The target was the molybdenum ABC transporter ATP-binding protein from Neisseriaceae.

Target sequence: MSNQIEQQSEYAIAAVVYADEGNAAITALWQAVRRLQQDGWRVAGLLNPIDNEGKHSNSELASVADNRRFSIFQNLGNHSSGCKLDAGALAAAGSVIREAIAEGTDLVVINKFGHAEIDNRGLLSEYLAAISSGIPVLTTLQSKYLPDWRSFSGEAGGELPADTDTVLDWIKQSVKRTLP

Starting antibody Fv, numbered sequentially along each chain: VH: EVQLVESGPALVKPTQTLTLTCSFSGFSFSDNIVVISWIRQPPGKALEWLALILNFLSYDYITYSSSLKTRLTISKDTSKSQVVLTMTNMDPVDTATYYCARMGTRRGMFSGAFDLWGRGTLVTVSS VL: QPVLTQPPSASGTPGQRVTISCSGSSSNIGANPVSWYQQVPGTAPKLLIYGNSNRASGVPDRFSGSKSATSASLAISGLQSEDEADYYCAAADSSDILYTVFGGGTKLTVL

Here is the predicted structure of the unmutated complex.
Amino acid sequence: MSNQIEQQSEYAIAAVVYADEGNAAITALWQAVRRLQQDGWRVAGLLNPIDNEGKHSNSELASVADNRRFSIFQNLGNHSSGCKLDAGALAAAGSVIREAIAEGTDLVVINKFGHAEIDNRGLLSEYLAAISSGIPVLTTLQSKYLPDWRSFSGEAGGELPADTDTVLDWIKQSVKRTLP
Amino acid sequence: EVQLVESGPALVKPTQTLTLTCSFSGFSFSDNIVVISWIRQPPGKALEWLALILNFLSYDYITYSSSLKTRLTISKDTSKSQVVLTMTNMDPVDTATYYCARMGTRRGMFSGAFDLWGRGTLVTVSS
Amino acid sequence: QPVLTQPPSASGTPGQRVTISCSGSSSNIGANPVSWYQQVPGTAPKLLIYGNSNRASGVPDRFSGSKSATSASLAISGLQSEDEADYYCAAADSSDILYTVFGGGTKLTVL
């Protein structure tokens, strides 16, 4: 046997799957994060802010650790009804995750696994960094992307309902709390 | 024993294609994340990153140095525990020691932290 | 040309503390953890520091790393003759943490 700690193939990644607009999925993640933070857990990541009506932002991400906001779409002017994802702004938001992994964190949350990640863009590198470091990853997933998610996760990724207690149970089972 | 070994030609003529093989032992492409990179060093000069392949389960991620992207191809052979680099249109300025290296998976290593290196193989490009 | 800037040389006497700087930009060191390497002439590089300040396995605690804004520093305390080597910093660049950039290297001479 090698005298070095061998890297284990075990990893923990899960998505809250939704078929609607994803408001309940994002809310379940926020609630789980806040409960863990109250219990002294180190949680890093990016989630869409939720407004007073329970709807998540489509244009901003917030750092769950300190609520720092990142605007992630380019303003294309008054003629455009659409927005284009700002890859530079998203990379800047991703530094929140990359530095937290280097400092040590118990859990990484990433708002969604979507089209950008499927195309090897967006926050994909942050998923890989967390997985390679043995840090559990929690995200959301639109159900139409289930085939892509299963391919990425090797059929071993969790697929969870939008339920805070179910999410918390998954987290607690997946984080093997390193003994001091 | 965990190790990487580079193999390929020591001498290449200008315009030829270089093919280098990185063979590794003591770990494999099985259920682990495996990240292998090629890095070169011209004699007396700095390290230059070339290409990387990451394998995670059935998923592969490949990226290349932006300045050399059109000349580089990286691939893997899972059954042989090998990673292959091909570089086209070799020129004397490409004379260097070519290393294969593994990126570590400990916290914070996913930012240029290669914790295992081969001994390197010198490739001379000369007419 | 190397993307990260290091002084081309540094020197010290045994027992002294020496620091080696590495200067980058907001897209590399400013957003990504820094790694450091030691390369003894004729050998492959050896990882010293990863994740800004974590020592790799077997690296003595007299080697330490730190980062502030877009700059990183490697410090070697209690300098020994076997520390004479080339030292390189590295980090991810741009939005892709798998895309790596290196410093130009610093030749450390132990007087």

All structures and outcomes were computed, not measured, with each effect judged by comparing predicted interfaces.

Round 1 combined I to N at heavy position 33 with N to I at light position 32, and the pair was expected to reduce affinity sharply. Heavy I33, in CDR-H1, had packed against target I131 and S132, while light N32, in CDR-L1, had hydrogen-bonded to target R98. The variant gave no reliable pose. Either a lost nonpolar contact or a lost hydrogen bond could have been responsible, and the starting design remained the template.

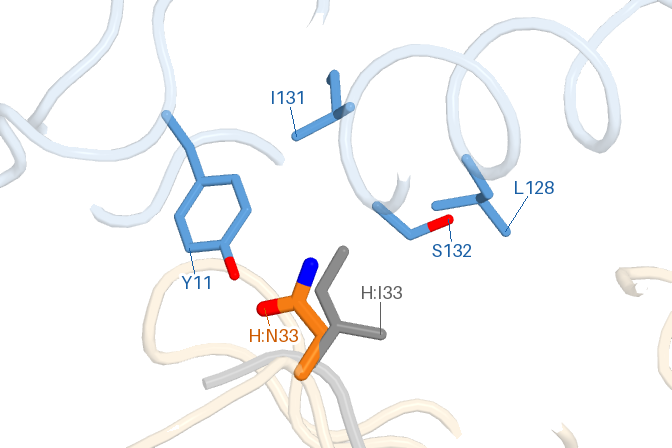
Heavy I to N at position 33, with the old side chain in gray, the new one in orange, and target Y11, L128, I131 and S132 in blue. Only one of the repeated predictions is pictured each time, with dashes for its possible hydrogen bonds; the description keeps to bonds found in a majority of the models.

Round 2 changed D to E at heavy position 31 and T to L at heavy position 105. It scored below the template. Neither acid at position 31 made a lasting contact. In CDR-H3, the threonine had rested against target S132, which the leucine only grazed. Light P33 also lost its packing on target A102, and light N52 its hydrogen bond to target E99. Both mutations were dropped.

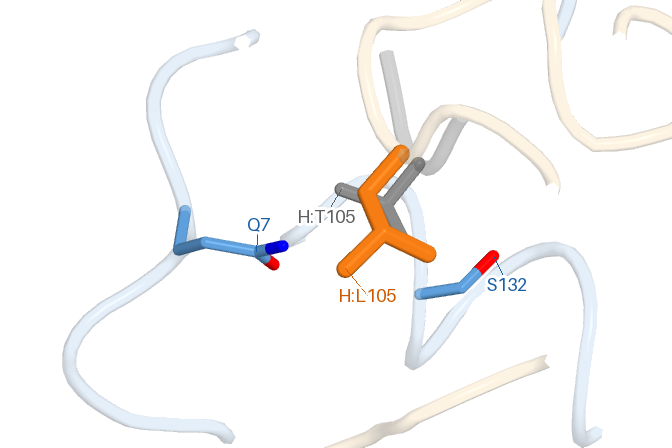
Heavy T to L at position 105, near target Q7 and S132.

In round 3, Y to F at heavy position 59 and G to N at heavy position 108 were together expected to hurt. Without the tyrosine hydroxyl, the CDR-H2 ring lost its hydrogen bond to target N120, although it kept F152 and gained L128. The asparagine reached target A102, but light P33 left that residue, heavy R107 left target I101, and the light N52 bond disappeared. The new packing apparently did not repay these losses, and the template stood.

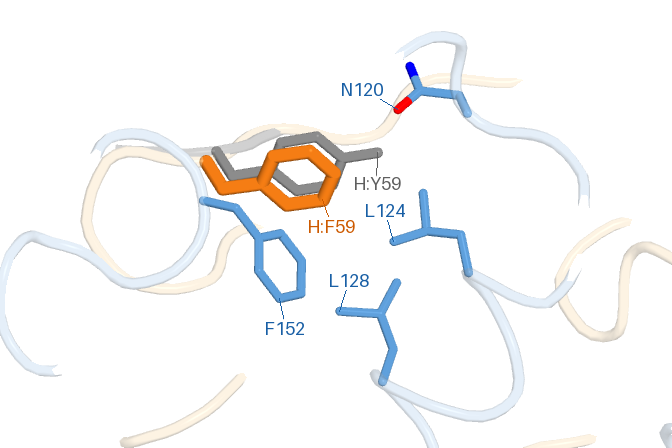
Heavy Y to F at position 59, with target N120, L124, L128 and F152.

Round 4 tested G to R at light position 51, in CDR-L2, which scored below the template. The arginine packed on target A102, which the glycine had scarcely reached. However, light P33 lost that same contact, and target E99 lost both its hydrogen bond with light N52 and its salt bridge with light K67. The long side chain probably crowded its neighbors away from the target helix, and it was not kept.

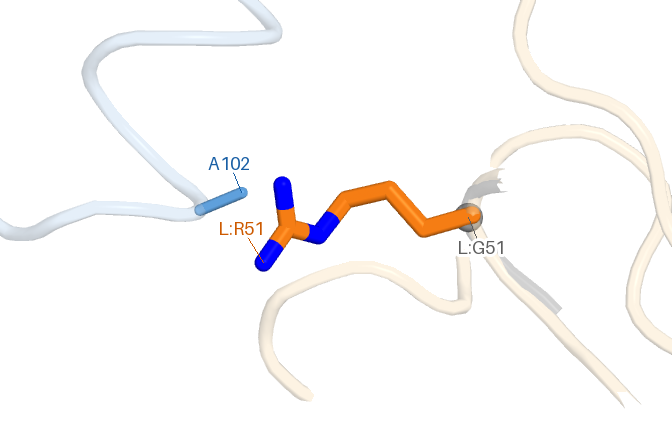
Light G to R at position 51 beside target A102, with the old binder laid onto the new pose.

A large loss of affinity was predicted for round 5, G to Y at heavy position 108. The glycine had lain at the edge of contact with target I101, A102 and S133, and with tyrosine the complex could not be placed with confidence. As asparagine had also appeared in a lower-scoring variant, this part of CDR-H3 may have needed glycine's small size or backbone freedom. The template was unchanged.

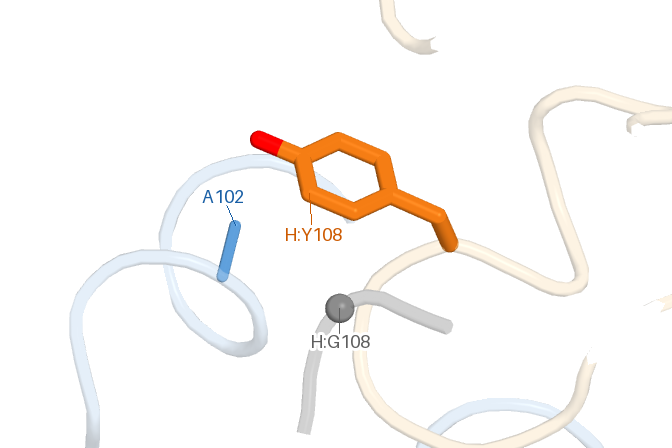
Heavy G to Y at position 108, next to target A102.

Round 6 paired Y to I at heavy position 61 with N to R at light position 32 and scored far below the template. The CDR-H2 tyrosine had covered target N120 and L124, and the asparagine had bonded to target R98. No dependable pose emerged. Isoleucine offered less surface than the ring, and arginine put a positive charge beside another, so either could have done the damage. Neither was retained.

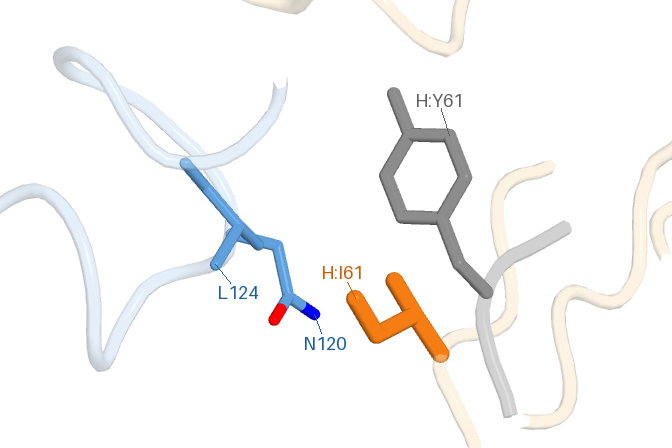
Heavy Y to I at position 61, with target N120 and L124.

Round 7 introduced S to R at heavy position 58 and R to S at heavy position 107, a combination expected to reduce affinity. The new CDR-H2 arginine formed a salt bridge with target E155, where serine had only brushed S151. At position 107, the shorter side chain held on to target I101 but no longer reached S133 or I135. The lost packing may have outweighed the new charge pair, and the template stayed.

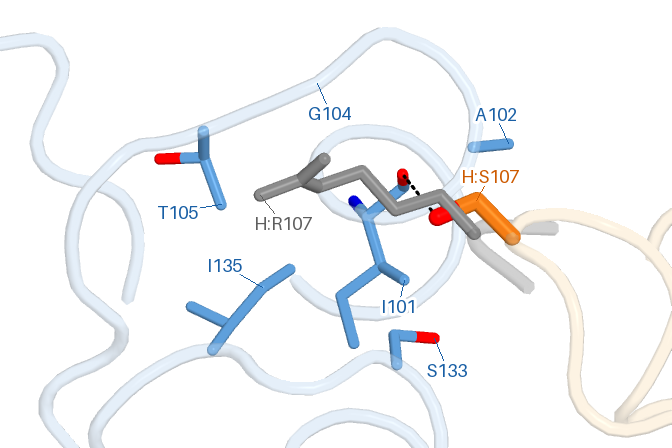
Heavy R to S at position 107, among target I101, A102, G104, T105, S133 and I135.

In round 8, F to L at heavy position 56 was expected to hurt. The CDR-H2 phenylalanine had spanned target Y11, I131 and F152, whereas leucine touched only I131. Hydrophobicity alone thus seemed insufficient, and a broad ring was probably needed to meet both aromatic partners. Phenylalanine was retained.

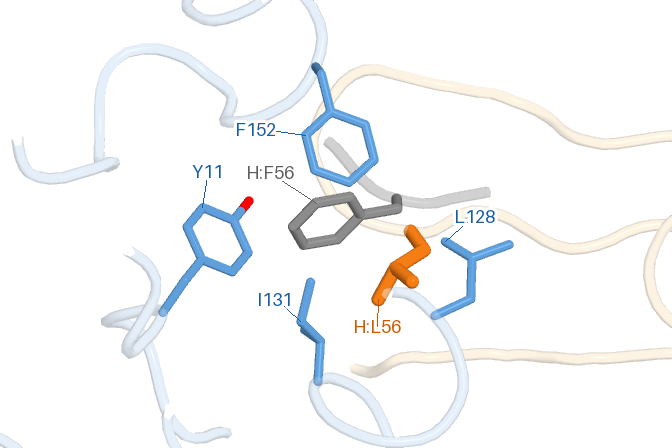
Heavy F to L at position 56, facing target Y11, L128, I131 and F152.

Round 9 made N to D at heavy position 32 together with T to L at heavy position 105, and it scored far below the template. The CDR-H1 asparagine had no stable partner, and the aspartate merely skimmed target Q7. As in round 2, the leucine loosened the contact with target S132, and light N52 lost its bond to E99. These modest changes did not explain so large a drop. Both mutations were discarded.

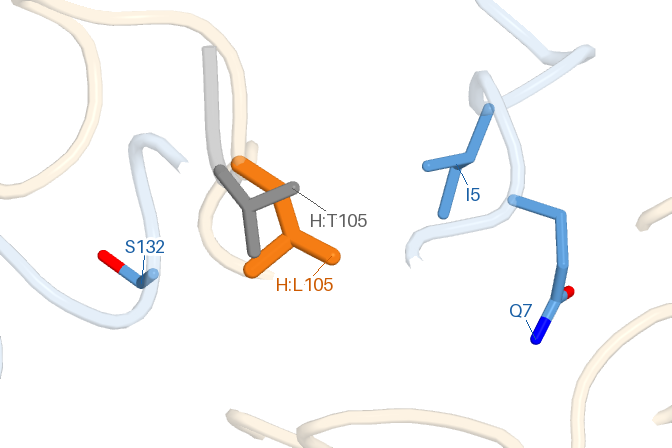
Heavy T to L at position 105, with target I5, Q7 and S132.

Round 10 brought M to H at heavy position 109 and L to F at light position 98, which together were expected to enhance affinity. Neither original residue had engaged the target steadily. In a shifted pose, the CDR-H3 histidine packed on target G104 and bonded through its backbone to S133, while the CDR-L3 phenylalanine covered target S125, L128 and A129.

Heavy R107 traded its packing on target I101 for a salt bridge with E10, and heavy G108 gained a backbone hydrogen bond with target S133. Heavy F110 left target L128 as heavy Y59 reached it. Two idle positions had joined the interface, though their shares of the gain could not be separated. This design became the template.

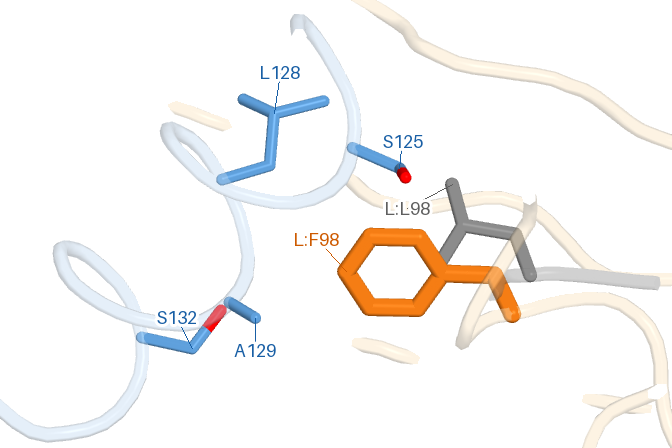
Light L to F at position 98, with target S125, L128, A129 and S132.

Round 11 combined F to Y at heavy position 110 with the reversal of F to L at light position 98. A steep fall in affinity was predicted. Heavy F110 had packed on target I101, A129 and S132, with its backbone bonded to I101 and S133. The pose moved, the tyrosine made no lasting contact, and the leucine kept only target L128. Heavy R107 found target S133 and G134 but lost its salt bridge. A hydroxyl may have suited that snug site poorly, although the smaller light residue could also have contributed. The template kept both phenylalanines.

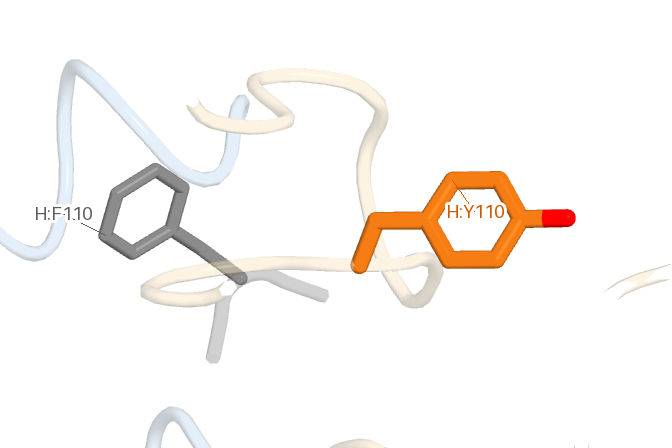
Heavy F to Y at position 110, with the old binder laid onto the new pose and no target residue close enough to draw.

Round 12 tried D to E at heavy position 31 alone, and it scored level with the template. Neither side chain had a steady partner, so the extra methylene had little to act on. This suggested that the leucine had been the liability in round 2, although the template had since changed. The mutation was not adopted.

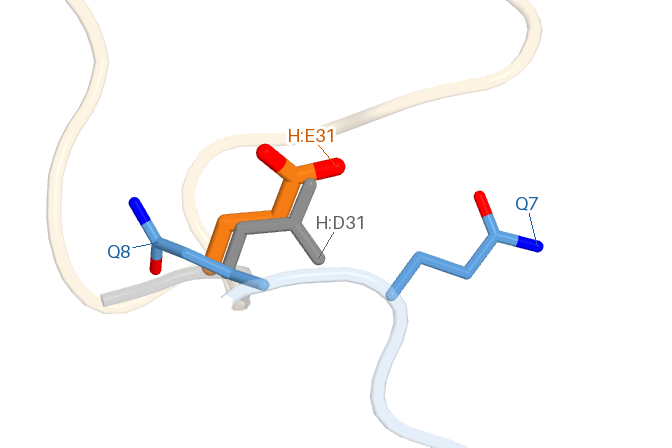
Heavy D to E at position 31, near target Q7 and Q8.

In round 13, P to K at light position 33 was expected neither to help nor to hurt. Lysine preserved the packing on target A102 and added a hydrogen bond to its backbone. Heavy S58 gained a bond to the backbone of target S151, but light N32 lost its bond to R98, and several packing contacts were exchanged. Gains and losses appeared to cancel, and proline stayed.

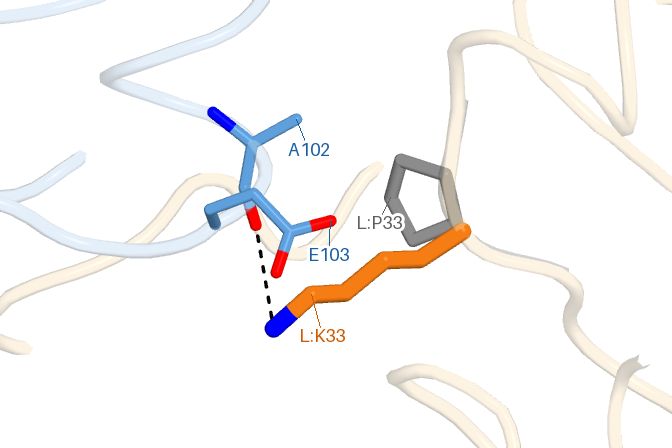
Light P to K at position 33 beside target A102 and E103, with the old binder laid onto the new pose.

Round 14 joined N to D at heavy position 32 with Y to N at heavy position 61, and the pair was expected to hurt badly. In this template, heavy N32 packed on target Y11, and heavy Y61 on target L124 and L128. The pose shifted, leaving the aspartate barely in reach of Y11 and the new asparagine without a steady contact. A small polar residue was probably a poor cover for two leucines, but both mutated positions had figured in earlier large losses, so blame remained shared. The template was kept.

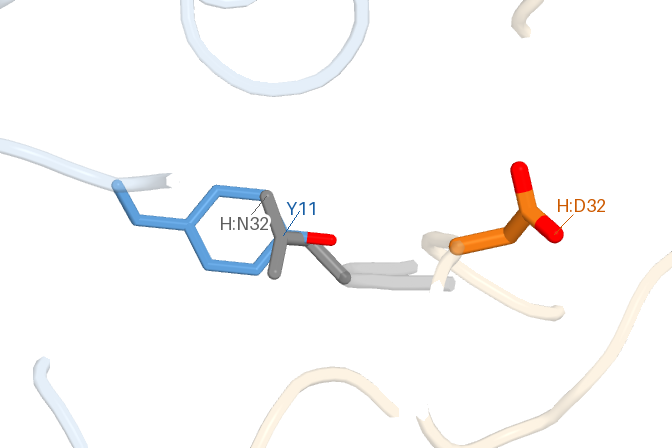
Heavy N to D at position 32 near target Y11, with the old binder laid onto the new pose.

Round 15 changed N to D at light position 32 and scored above the template. The hydrogen bond to target R98 became a salt bridge. Light S94 gained a backbone bond to R98, heavy H109 bonded to the backbone of target E103, and heavy I33 reached target S9, while light S95 lost its contacts with target A91 and S125. Charge complementarity was the likely cause, consistent with the poor showing of variants carrying isoleucine or arginine here. The mutation was carried forward.

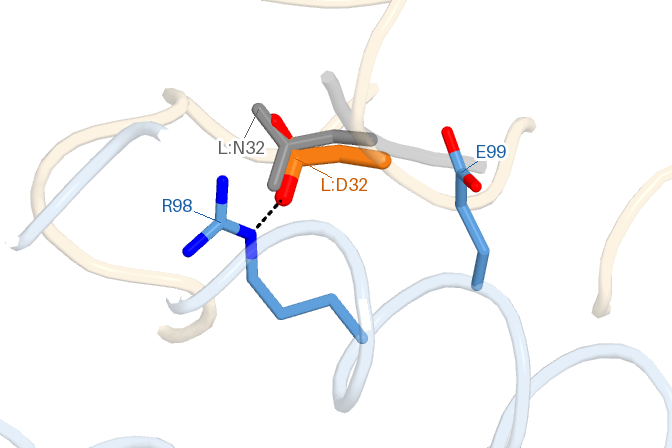
Light N to D at position 32, with target R98 and E99.

The best design therefore carried M to H at heavy position 109, L to F at light position 98 and N to D at light position 32. It scored far above the start and had a confidently predicted interface.

Final sequence: VH: EVQLVESGPALVKPTQTLTLTCSFSGFSFSDNIVVISWIRQPPGKALEWLALILNFLSYDYITYSSSLKTRLTISKDTSKSQVVLTMTNMDPVDTATYYCARMGTRRGHFSGAFDLWGRGTLVTVSS VL: QPVLTQPPSASGTPGQRVTISCSGSSSNIGADPVSWYQQVPGTAPKLLIYGNSNRASGVPDRFSGSKSATSASLAISGLQSEDEADYYCAAADSSDIFYTVFGGGTKLTVL

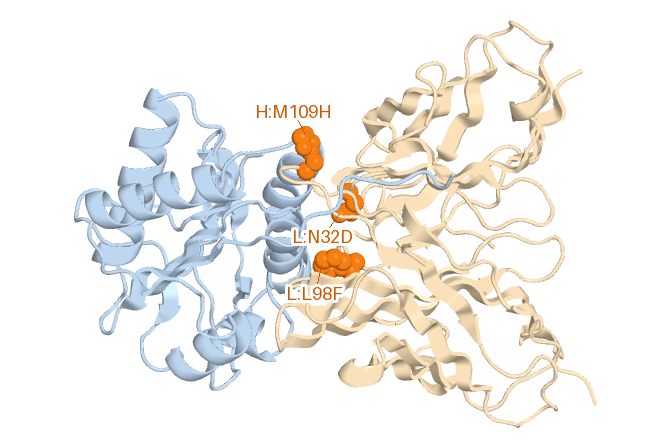
The whole final complex, with the target in pale blue, the binder in pale orange and the side chains that differ from the start as orange spheres.

Overall, the predictions favored aromatic side chains over the target's nonpolar surface. Heavy F56 covered target Y11, I13, L128, I131 and F152, beside heavy I33 on I131. Heavy Y59 and Y61 lay over target L124, with Y59 also bonding to N120, while light F98 and heavy F110 met at target A129. They also favored complementary charges, with light D32 opposite target R98 and heavy R107 opposite E10. In CDR-H3, the preferred design kept a small polar residue at position 105 to bond with target Q7, and had glycine at 108 and histidine at 109, both with backbones bonded to target S133.

The predictions argued against shrinking heavy F56 or adding bulk at heavy 108 and light 51. On the less certain evidence of paired mutations, they also disfavored losing the ring at heavy 61, aspartate at heavy 32, leucine at heavy 105, tyrosine at heavy 110, and nonpolar or positive residues at light 32. New contacts were expected to help only when they did not cost too much of the existing interface.